Q: The target is prefoldin subunit 4 from Entelegynae spiders: MTSKTENDMHVSFEDQQKINKFARHNARLDDIIEELKSKEHELQALEDAESDLMLSMDKDKISYRIGDVFAFISIDEAQQMLDEKKENVNLEAKALRDQQESIKQMMSDLKVQLYAKFGNNINLEPE

The starting design is an antibody Fv: VH: EVQLVQSGAEVKKPGSSVKVSCKASGGTFSNLVVSWVRQAPGQGLEWMGGIKATDGASNYAQKFQGRVTITADESTSTAYMELSSLRSEDTAVYYCARKDSENPFKMIWGQGTLVTVSS VL: NFMLTQPHSVSESPGKTVTISCTRSSGNRKRKVKYWYQQRPGSAPTTVIYREDERLSGVPDRFSGSIDSSSNSASLTISGLKTEDEADYYCQSLDLSQRTIVFGGGTKLTVL

Computed backbone of the complex, before any changes:
């Protein structure tokens, strides 16, 4: 059907696509922010687990849950597992930060284009 | 931001003990580990031990076992390190350190307490 | 006794780049470097790098950390050296098997 116009402005199909793309990027950006908060909390928990092991007394082995199974592992194995998990979480966080930066750049480019065409008739600022 | 404020410099005789305090200002101790680290003049950093104030769990570096006692008073947000049987080699700056509660990847350090052991 | 080996000193001119290494001493366990600290004369240490390569907020972009897994070493790189960077630098790792925190021996950086 016909496109909606406000203030005598015509919004083309291509303009609608840019507005929709901006909205999708904004939604993905919000998701990434939450994923990063989760990764930071996971890293905090891993650091706290390390500190607790530092202060644990008289343990050559510790109990560790792997899915539905408990296993007894040495302190050396526990440190290795903690280091590997932290490394993996850090790699995931770096990937998310790279995506975040790419999305911010694309949104900035879209924002410039849309404000140049529509001026005060569009609001792309965060809420 | 939490700041760690330590007690003032001390001069001690060999064979005596010293007790250094470390008060968290602008926050509480919570479940974070407070570490004690010393630095002899012109030397590097040496970890002595640590404590978790919320349950009193503590551990000490092997070098200091039997001479060091680390305690905490959660109600005053203060940790203490007591080193006994002092020798001249114990002359050092003593630091407390812990993670920042707002950024747990940042270590915050007290200003240091100079302990001089001389006869 | 060191588990983490650093050069005793490094020096370089303002505007240049230095790299300070932190290598696990002879032993059979891998030790991940957790922190790099800067200590200016007469001051307490301050954190500059955490989690091997993350720069703490407020630390200038010219500071960076890196890991070389093939040589079991970590490095602190400071580009665009300034006289204010003159300090002692320490790496730190954790050894849970001995329930201890291990510092490198420290590196004195001189900016000439």
């Amino acid at each position: 059907m016909t496109s909606k116009t406000e203030n005598d402005m015509h919004v083309s199909f291509e303009d609608q696509q840019k507005i929709n793309k901006f909205a999708r990027h904004n939604a993905r950006l919000d998701d990434i922010i939450e994923e990063l908060k989760s990764k930071e909390h996971e890293l905090q928990a891993l650091e706290d687990a390390e500190s607790d092991l530092m202060l644990s007394m008289d343990k050559d082995k510790i109990s560790y849950r792997i899915g539905d199974v408990f296993a007894f592992i040495s302190i050396d194995e526990a440190q290795q597992m903690l280091d590997e998990k932290k490394e993996n979480v850090n790699l995931e966080a770096k990937a998310l930060r790279d995506q975040q930066e790419s999305i911010k750049q694309m949104m900035s480019d879209l924002k410039v284009q849309l404000y140049a065409k529509f001026g005060n008739n569009i609001n792309l600022e965060p809420e | 931001e939490v700041q760690l404020v330590q007690s003032g410099a001390e001069v001690k005789k060999p064979g005596s003990s010293v007790k250094v305090s470390c008060k968290a200002s602008g926050g509480t101790f919570s479940n974070l580990v407070v570490s004690w680290v010393r630095q002899a003049p012109g030397q590097g950093l040496e970890w002595m031990g640590g404590i978790k104030a919320t349950d009193g769990a503590s551990n000490y570096a092997q070098k200091f076992q039997g001479r060091v006692t680390i305690t905490a008073d959660e109600s005053t947000s203060t940790a203490y390190m007591e080193l006994s049987s002092l020798r001249s080699e114990d002359t050092a700056v003593y630091y407390c350190a812990r993670k920042d509660s707002e950024n747990p990847f940042k270590m915050i350090w007290g200003q240091g307490t100079l302990v001089t052991v001389s006869s | 006794n060191f588990m983490l080996t650093q050069p005793h000193s490094v020096s370089e001119s303002p505007g240049k780049t230095v790299t300070i290494s932190c290598t696990r001493s002879s032993g059979n366990r891998k030790r991940k470097v957790k922190y790099w600290y800067q200590q200016r004369p007469g001051s307490a240490p301050t954190t500059v790098i955490y989690r091997e390569d993350e720069r703490l907020s407020g630390v200038p972009d010219r500071f960076s950390g890196s890991i070389d897994s093939s040589s079991n070493s970590a490095s602190l790189t400071i580009s665009g050296l300034k006289t204010e960077d003159e300090a002692d630098y320490y790496c730190q790792s954790l050894d849970l098997s001995q329930r201890t925190i291990v510092f490198g021996g420290g590196t004195k950086l001189t900016v000439l």

How does it sit on the target?

A: Mostly against acidic helices. HC and LC mark the binder's heavy and light chains, each numbered sequentially, and unmarked residues are the target's. HC Val33, Trp47, Ala57 and Asn59 join LC CDR3 around a hydrophobic patch at Leu53, Met54 and Leu55, while HC CDR3 lies along Leu43, Gln44 and Glu47. All structures and outcomes here are computed predictions, not measurements.

Q: What happens with HC K99R, E102N and P104A plus LC K30N?

A: HC Lys99 forms a salt bridge with Glu47 and HC Pro104 rests on Gln44, while the other two lack steady contacts. This mutant scores above the start and becomes the running best. HC Arg99 lies against Glu47 and pairs with Asp48. HC Ala104 contacts Leu43 and Gln44, and its backbone hydrogen-bonds to Glu40. Arginine's reach and the amide freed by removing proline may both help, though neither is isolated.

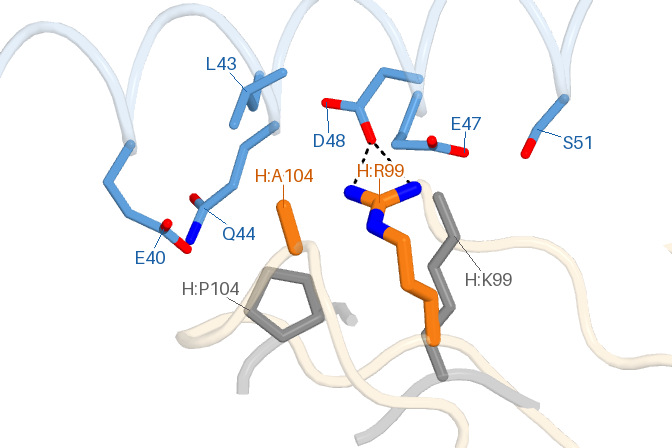
HC K99R and P104A near Glu40, Gln44 and Asp48, with old side chains gray, new ones orange and target residues blue. In every panel, a dashed line is a polar contact in that particular model; the text goes by what most predictions agree on, which may be fewer bonds.

Q: And HC R99K with LC R99S?

A: HC Arg99 holds Glu47 and Asp48; LC Arg99 bonds to the backbone of Leu53, Ser56 and Asp58 and leans on Met54 and Ile75. The pair scores below the running best. HC Lys99 engages Glu47 and Ser51, but LC Ser99 only grazes the target. Serine is probably too short for those backbone bonds, although losing the Asp48 pairing may also matter.

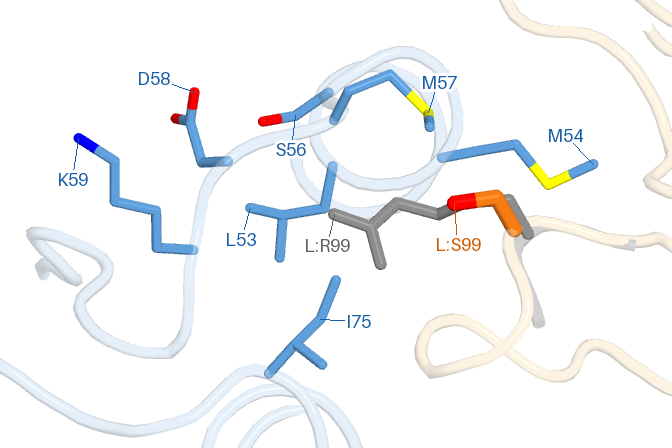
LC R99S beside Leu53, Ser56 and Asp58.

Q: What about HC S101D and N103S with LC N30G and L56P?

A: The HC Ser101 backbone bonds to Gln44, HC Asn103 and LC Asn30 merely brush the target, and LC Leu56 has no steady contact. The mutant scores about level and is not kept. That Gln44 bond disappears while LC Arg51 gains a salt bridge with Glu40, so small changes may cancel.

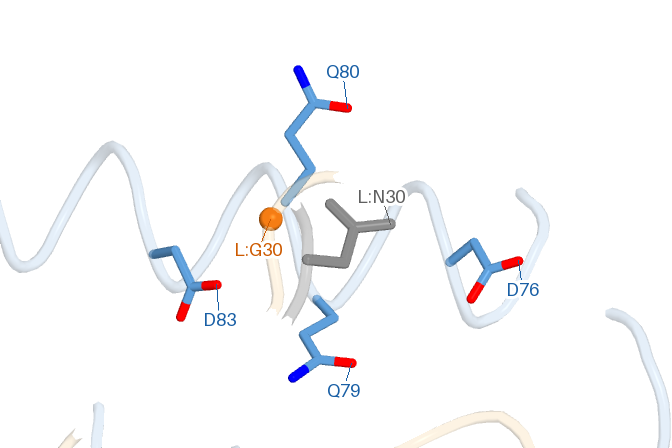
LC N30G near Gln79, Gln80 and Asp83.

Q: How do HC S58D and LC I101V fare?

A: HC Ser58 skims Leu55 and Met57, and LC Ile101 skims Met54. The score is essentially unchanged, so the running best stands. Both replacements remain marginal contacts, which likely explains the tolerance.

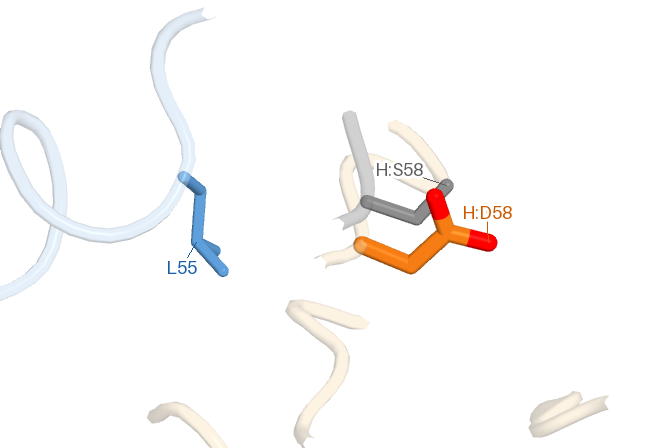
HC S58D next to Leu55.

Q: What comes of HC R99S with LC R29S?

A: HC Arg99 engages Glu47 and Asp48, whereas LC Arg29 has no steady partner. This one scores below the running best. Neither serine holds the target, and LC Tyr50 loses its hydrogen bond to Glu47. Removing a long cation from the acidic patch is the likelier cause.

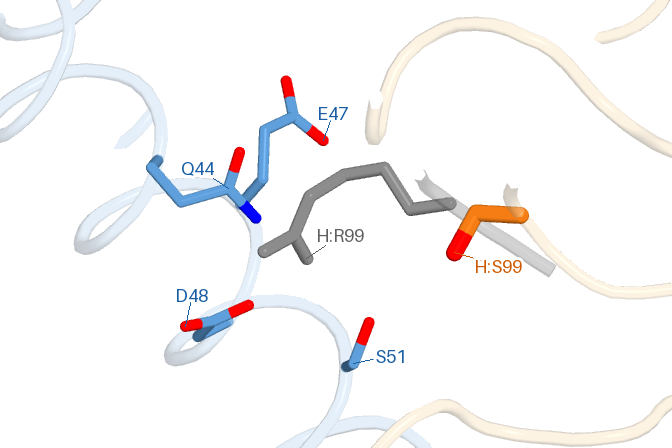
HC R99S facing Glu47 and Asp48.

Q: And HC A57V with LC L96H?

A: HC Ala57 sits on Leu55, and LC Leu96 nestles among Leu53, Met54, Ile75 and Gln79. Together the mutations score below the running best. HC Val57 still meets Leu55, but LC His96 contacts Asp76 and Gln79 and leaves the hydrophobic residues. Its new hydrogen bond to Asp76 apparently cannot replace that packing.

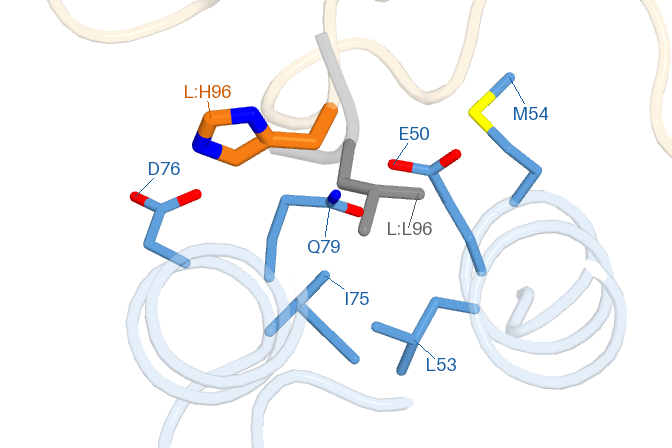
LC L96H among Leu53, Met54, Ile75 and Asp76.

Q: What do HC N31F and N59W do?

A: HC Asn31 grazes Asp48, while HC Asn59 bonds to the Met54 backbone and lies against Leu55. The mutant scores far below the running best. No reliable binding arrangement is predicted, so contacts cannot explain it. Tryptophan might crowd the patch, but phenylalanine could share the blame.

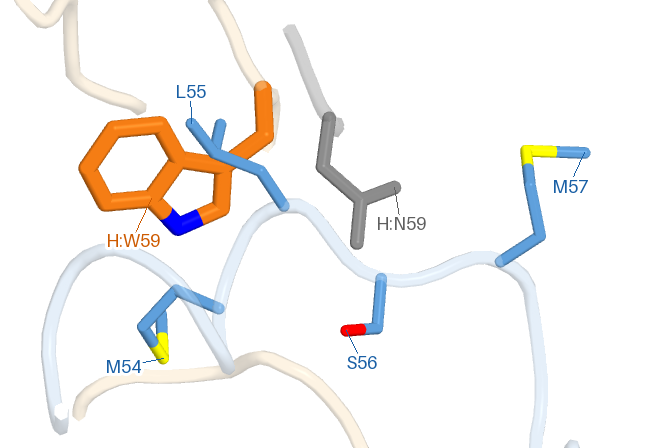
HC N59W by Met54 and Leu55.

Q: How about HC F105Y with LC T100V?

A: HC Phe105 rests on Leu43, and LC Thr100 brushes Met54. This mutant scores above the running best and replaces it. HC Tyr105 keeps Leu43 and adds hydrogen bonds to Asn90 and Arg97, while its loop gains bonds to Glu40 and Gln44. LC Val100 stays peripheral, so the added hydroxyl, reaching another helix, is the likelier contributor.

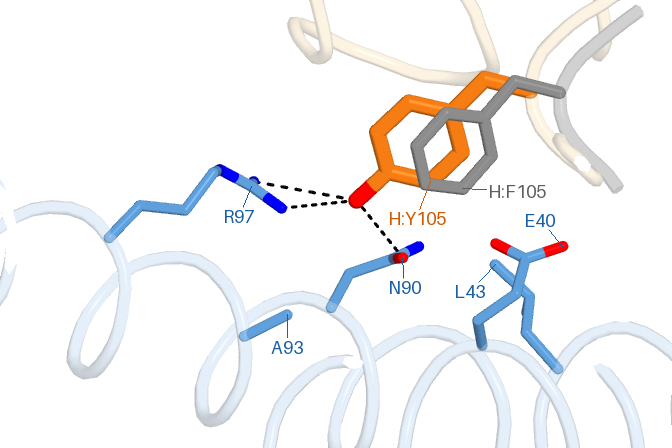
HC F105Y with Leu43, Asn90 and Arg97.

Q: What follows from HC N102D with LC R29D, K32L and R99K?

A: LC Arg99 grips the backbone of Leu53, Ser56 and Asp58; the others touch little or nothing. The result is roughly a tie, and nothing carries forward. LC Lys99 makes the same bonds, suggesting that either long, positive donor suits this site.

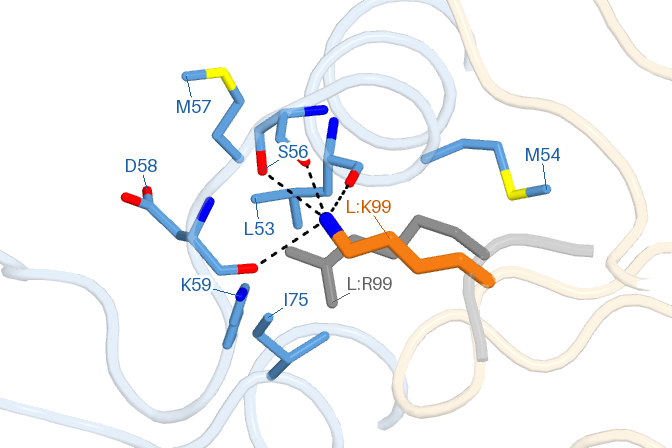
LC R99K beside Leu53, Ser56 and Asp58.

Q: And HC V33F, S58Q and A104Y with LC Y50M?

A: HC Val33 and, faintly, HC Ser58 meet Leu55. HC Ala104 contacts Glu40, Leu43 and Gln44, and LC Tyr50 contacts Leu43 and Glu47. The set scores below the running best. HC Phe33 adds Met54, but HC Tyr104 shifts toward Asp48, its loop loses bonds to Gln44, and LC Met50 has no steady contact. Either the bulkier loop or the missing LC tyrosine could be responsible.

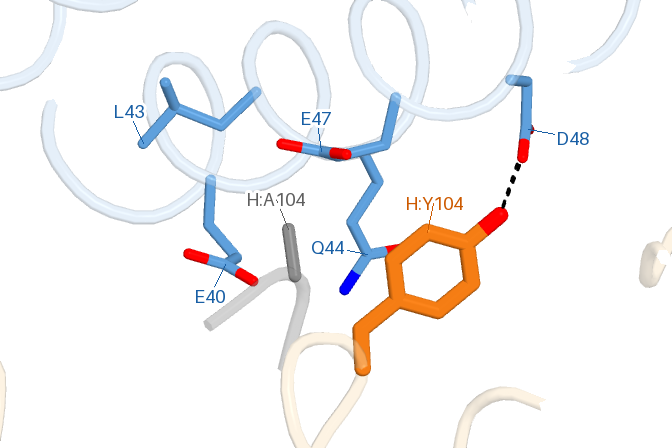
HC A104Y along Gln44, Glu47 and Asp48.

Q: What about HC N102F and Y105P?

A: HC Asn102 skims Glu40 and Gln44, while HC Tyr105 links Leu43 with Asn90 and Arg97. The score falls below the running best. Both new residues make only faint contact, and loop bonds to Glu40 and Gln44 vanish. Proline lacks the aromatic ring and hydroxyl, and it may also distort the loop.

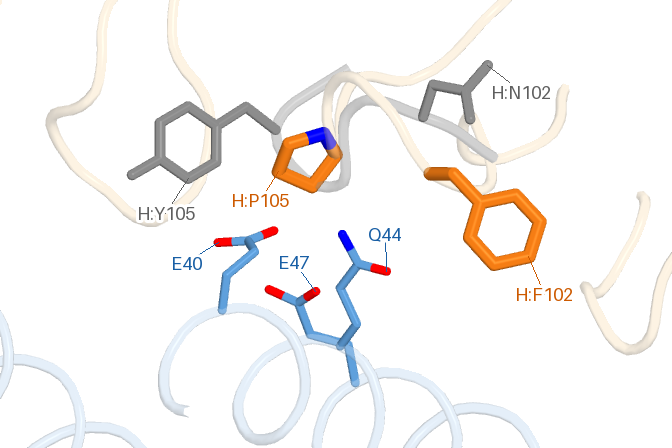
HC Y105P and N102F near Glu40, Gln44 and Glu47, with the old binder laid onto the new pose.

Q: How does HC D100E do with LC R29Y, R51K and L96V?

A: The HC Asp100 backbone bonds to Gln44, LC Arg29 is unengaged, LC Arg51 pairs with Asp83, and LC Leu96 occupies the hydrophobic patch. This mutant scores below the running best. LC Val96 keeps leucine's partners, but LC Lys51 loses Asp83 while staying near the like-charged Lys86. HC Glu100 and its neighbors lose bonds to Gln44 and Glu40. Those polar losses plausibly explain the drop.

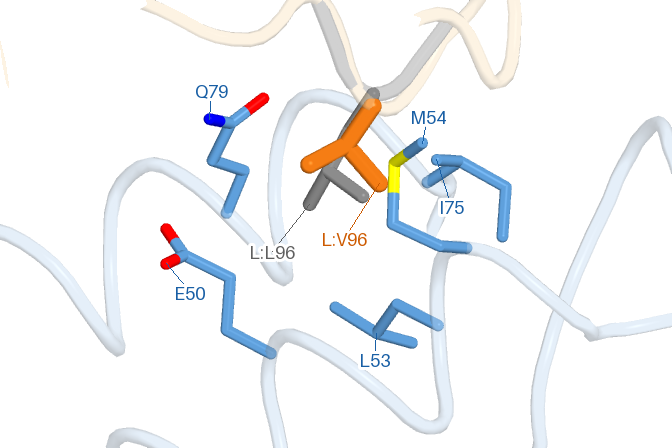
LC L96V among Leu53, Met54, Ile75 and Gln79.

Q: And HC L32K and S101D with LC Q98E and V100T?

A: Only HC Ser101 has a firm contact, through its backbone to Gln44. The mutant scores on a par with the running best, which stays. HC Asp101 retains that bond and HC Lys32 pairs with Asp48, perhaps offset by HC Tyr105 losing Arg97.

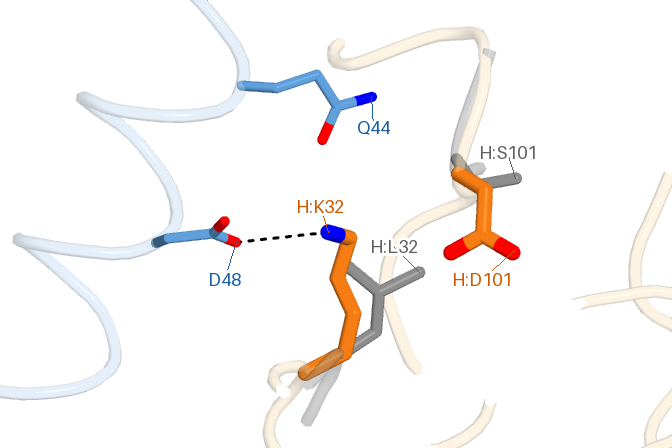
HC L32K and S101D near Gln44 and Asp48.

Q: What happens with HC S58T and LC R29K?

A: HC Ser58 grazes Leu55, and LC Arg29 has no steady partner. The score hardly moves, and neither mutation is kept. The replacements are just as uninvolved, as might be expected of conservative changes at the rim.

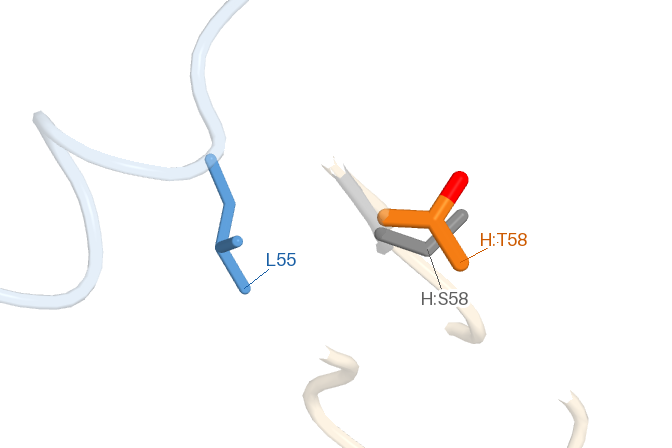
HC S58T next to Leu55.

Q: What about HC S101D and N103S by themselves?

A: The backbones of HC Ser101 and Asn103 bond to Gln44 and Glu40, respectively. The pair scores below the running best. Both bonds fade, as do neighboring ones to Gln44 and Asn90. These mutations are tolerated in the earlier combination, possibly because the loop there has fewer bonds to lose, though the accompanying LC mutations cloud the comparison.

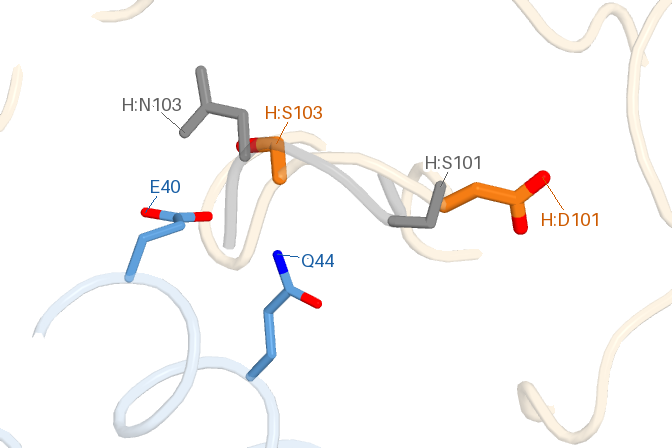
HC N103S and S101D facing Glu40 and Gln44.

Q: Which design is best overall?

A: The one carrying HC K99R, E102N, P104A and F105Y with LC K30N and T100V: VH: EVQLVQSGAEVKKPGSSVKVSCKASGGTFSNLVVSWVRQAPGQGLEWMGGIKATDGASNYAQKFQGRVTITADESTSTAYMELSSLRSEDTAVYYCARRDSNNAYKMIWGQGTLVTVSS VL: NFMLTQPHSVSESPGKTVTISCTRSSGNRNRKVKYWYQQRPGSAPTTVIYREDERLSGVPDRFSGSIDSSSNSASLTISGLKTEDEADYYCQSLDLSQRVIVFGGGTKLTVL

It scores far above the start, and its interface is predicted with moderate confidence.

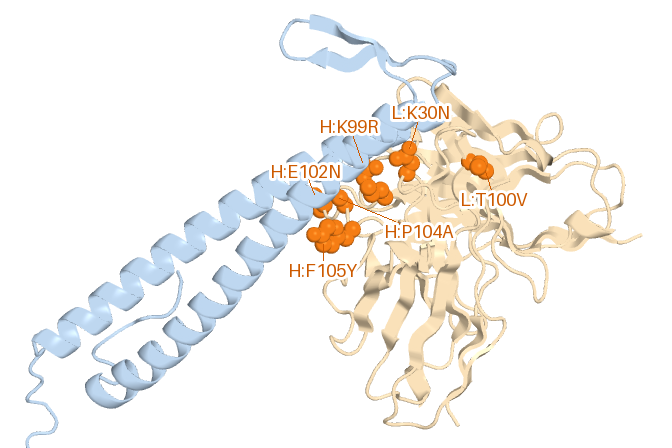
The final complex, with the target pale blue, the binder pale orange and side chains that differ from the start as orange spheres.

Q: So what does this target want from a binder?

A: Because the mutations come in groups, single-position preferences are inferences. Along the helix from Glu40 to Asp48, the predictions favor arginine at HC 99, a small alanine at HC 104, and tyrosine at HC 105 reaching across to Asn90 and Arg97, with LC Tyr50 against Glu47. Around Leu53 to Leu55, they favor an aliphatic residue at LC 96 and a long cation at LC 99 for the target's backbone. HC 58 and LC 29 appear to offer little.

They disfavor serine at either position 99, histidine at LC 96, bulky aromatics together at HC 31 and 59, and changes that loosen HC CDR3's network of hydrogen bonds to Glu40 and Gln44.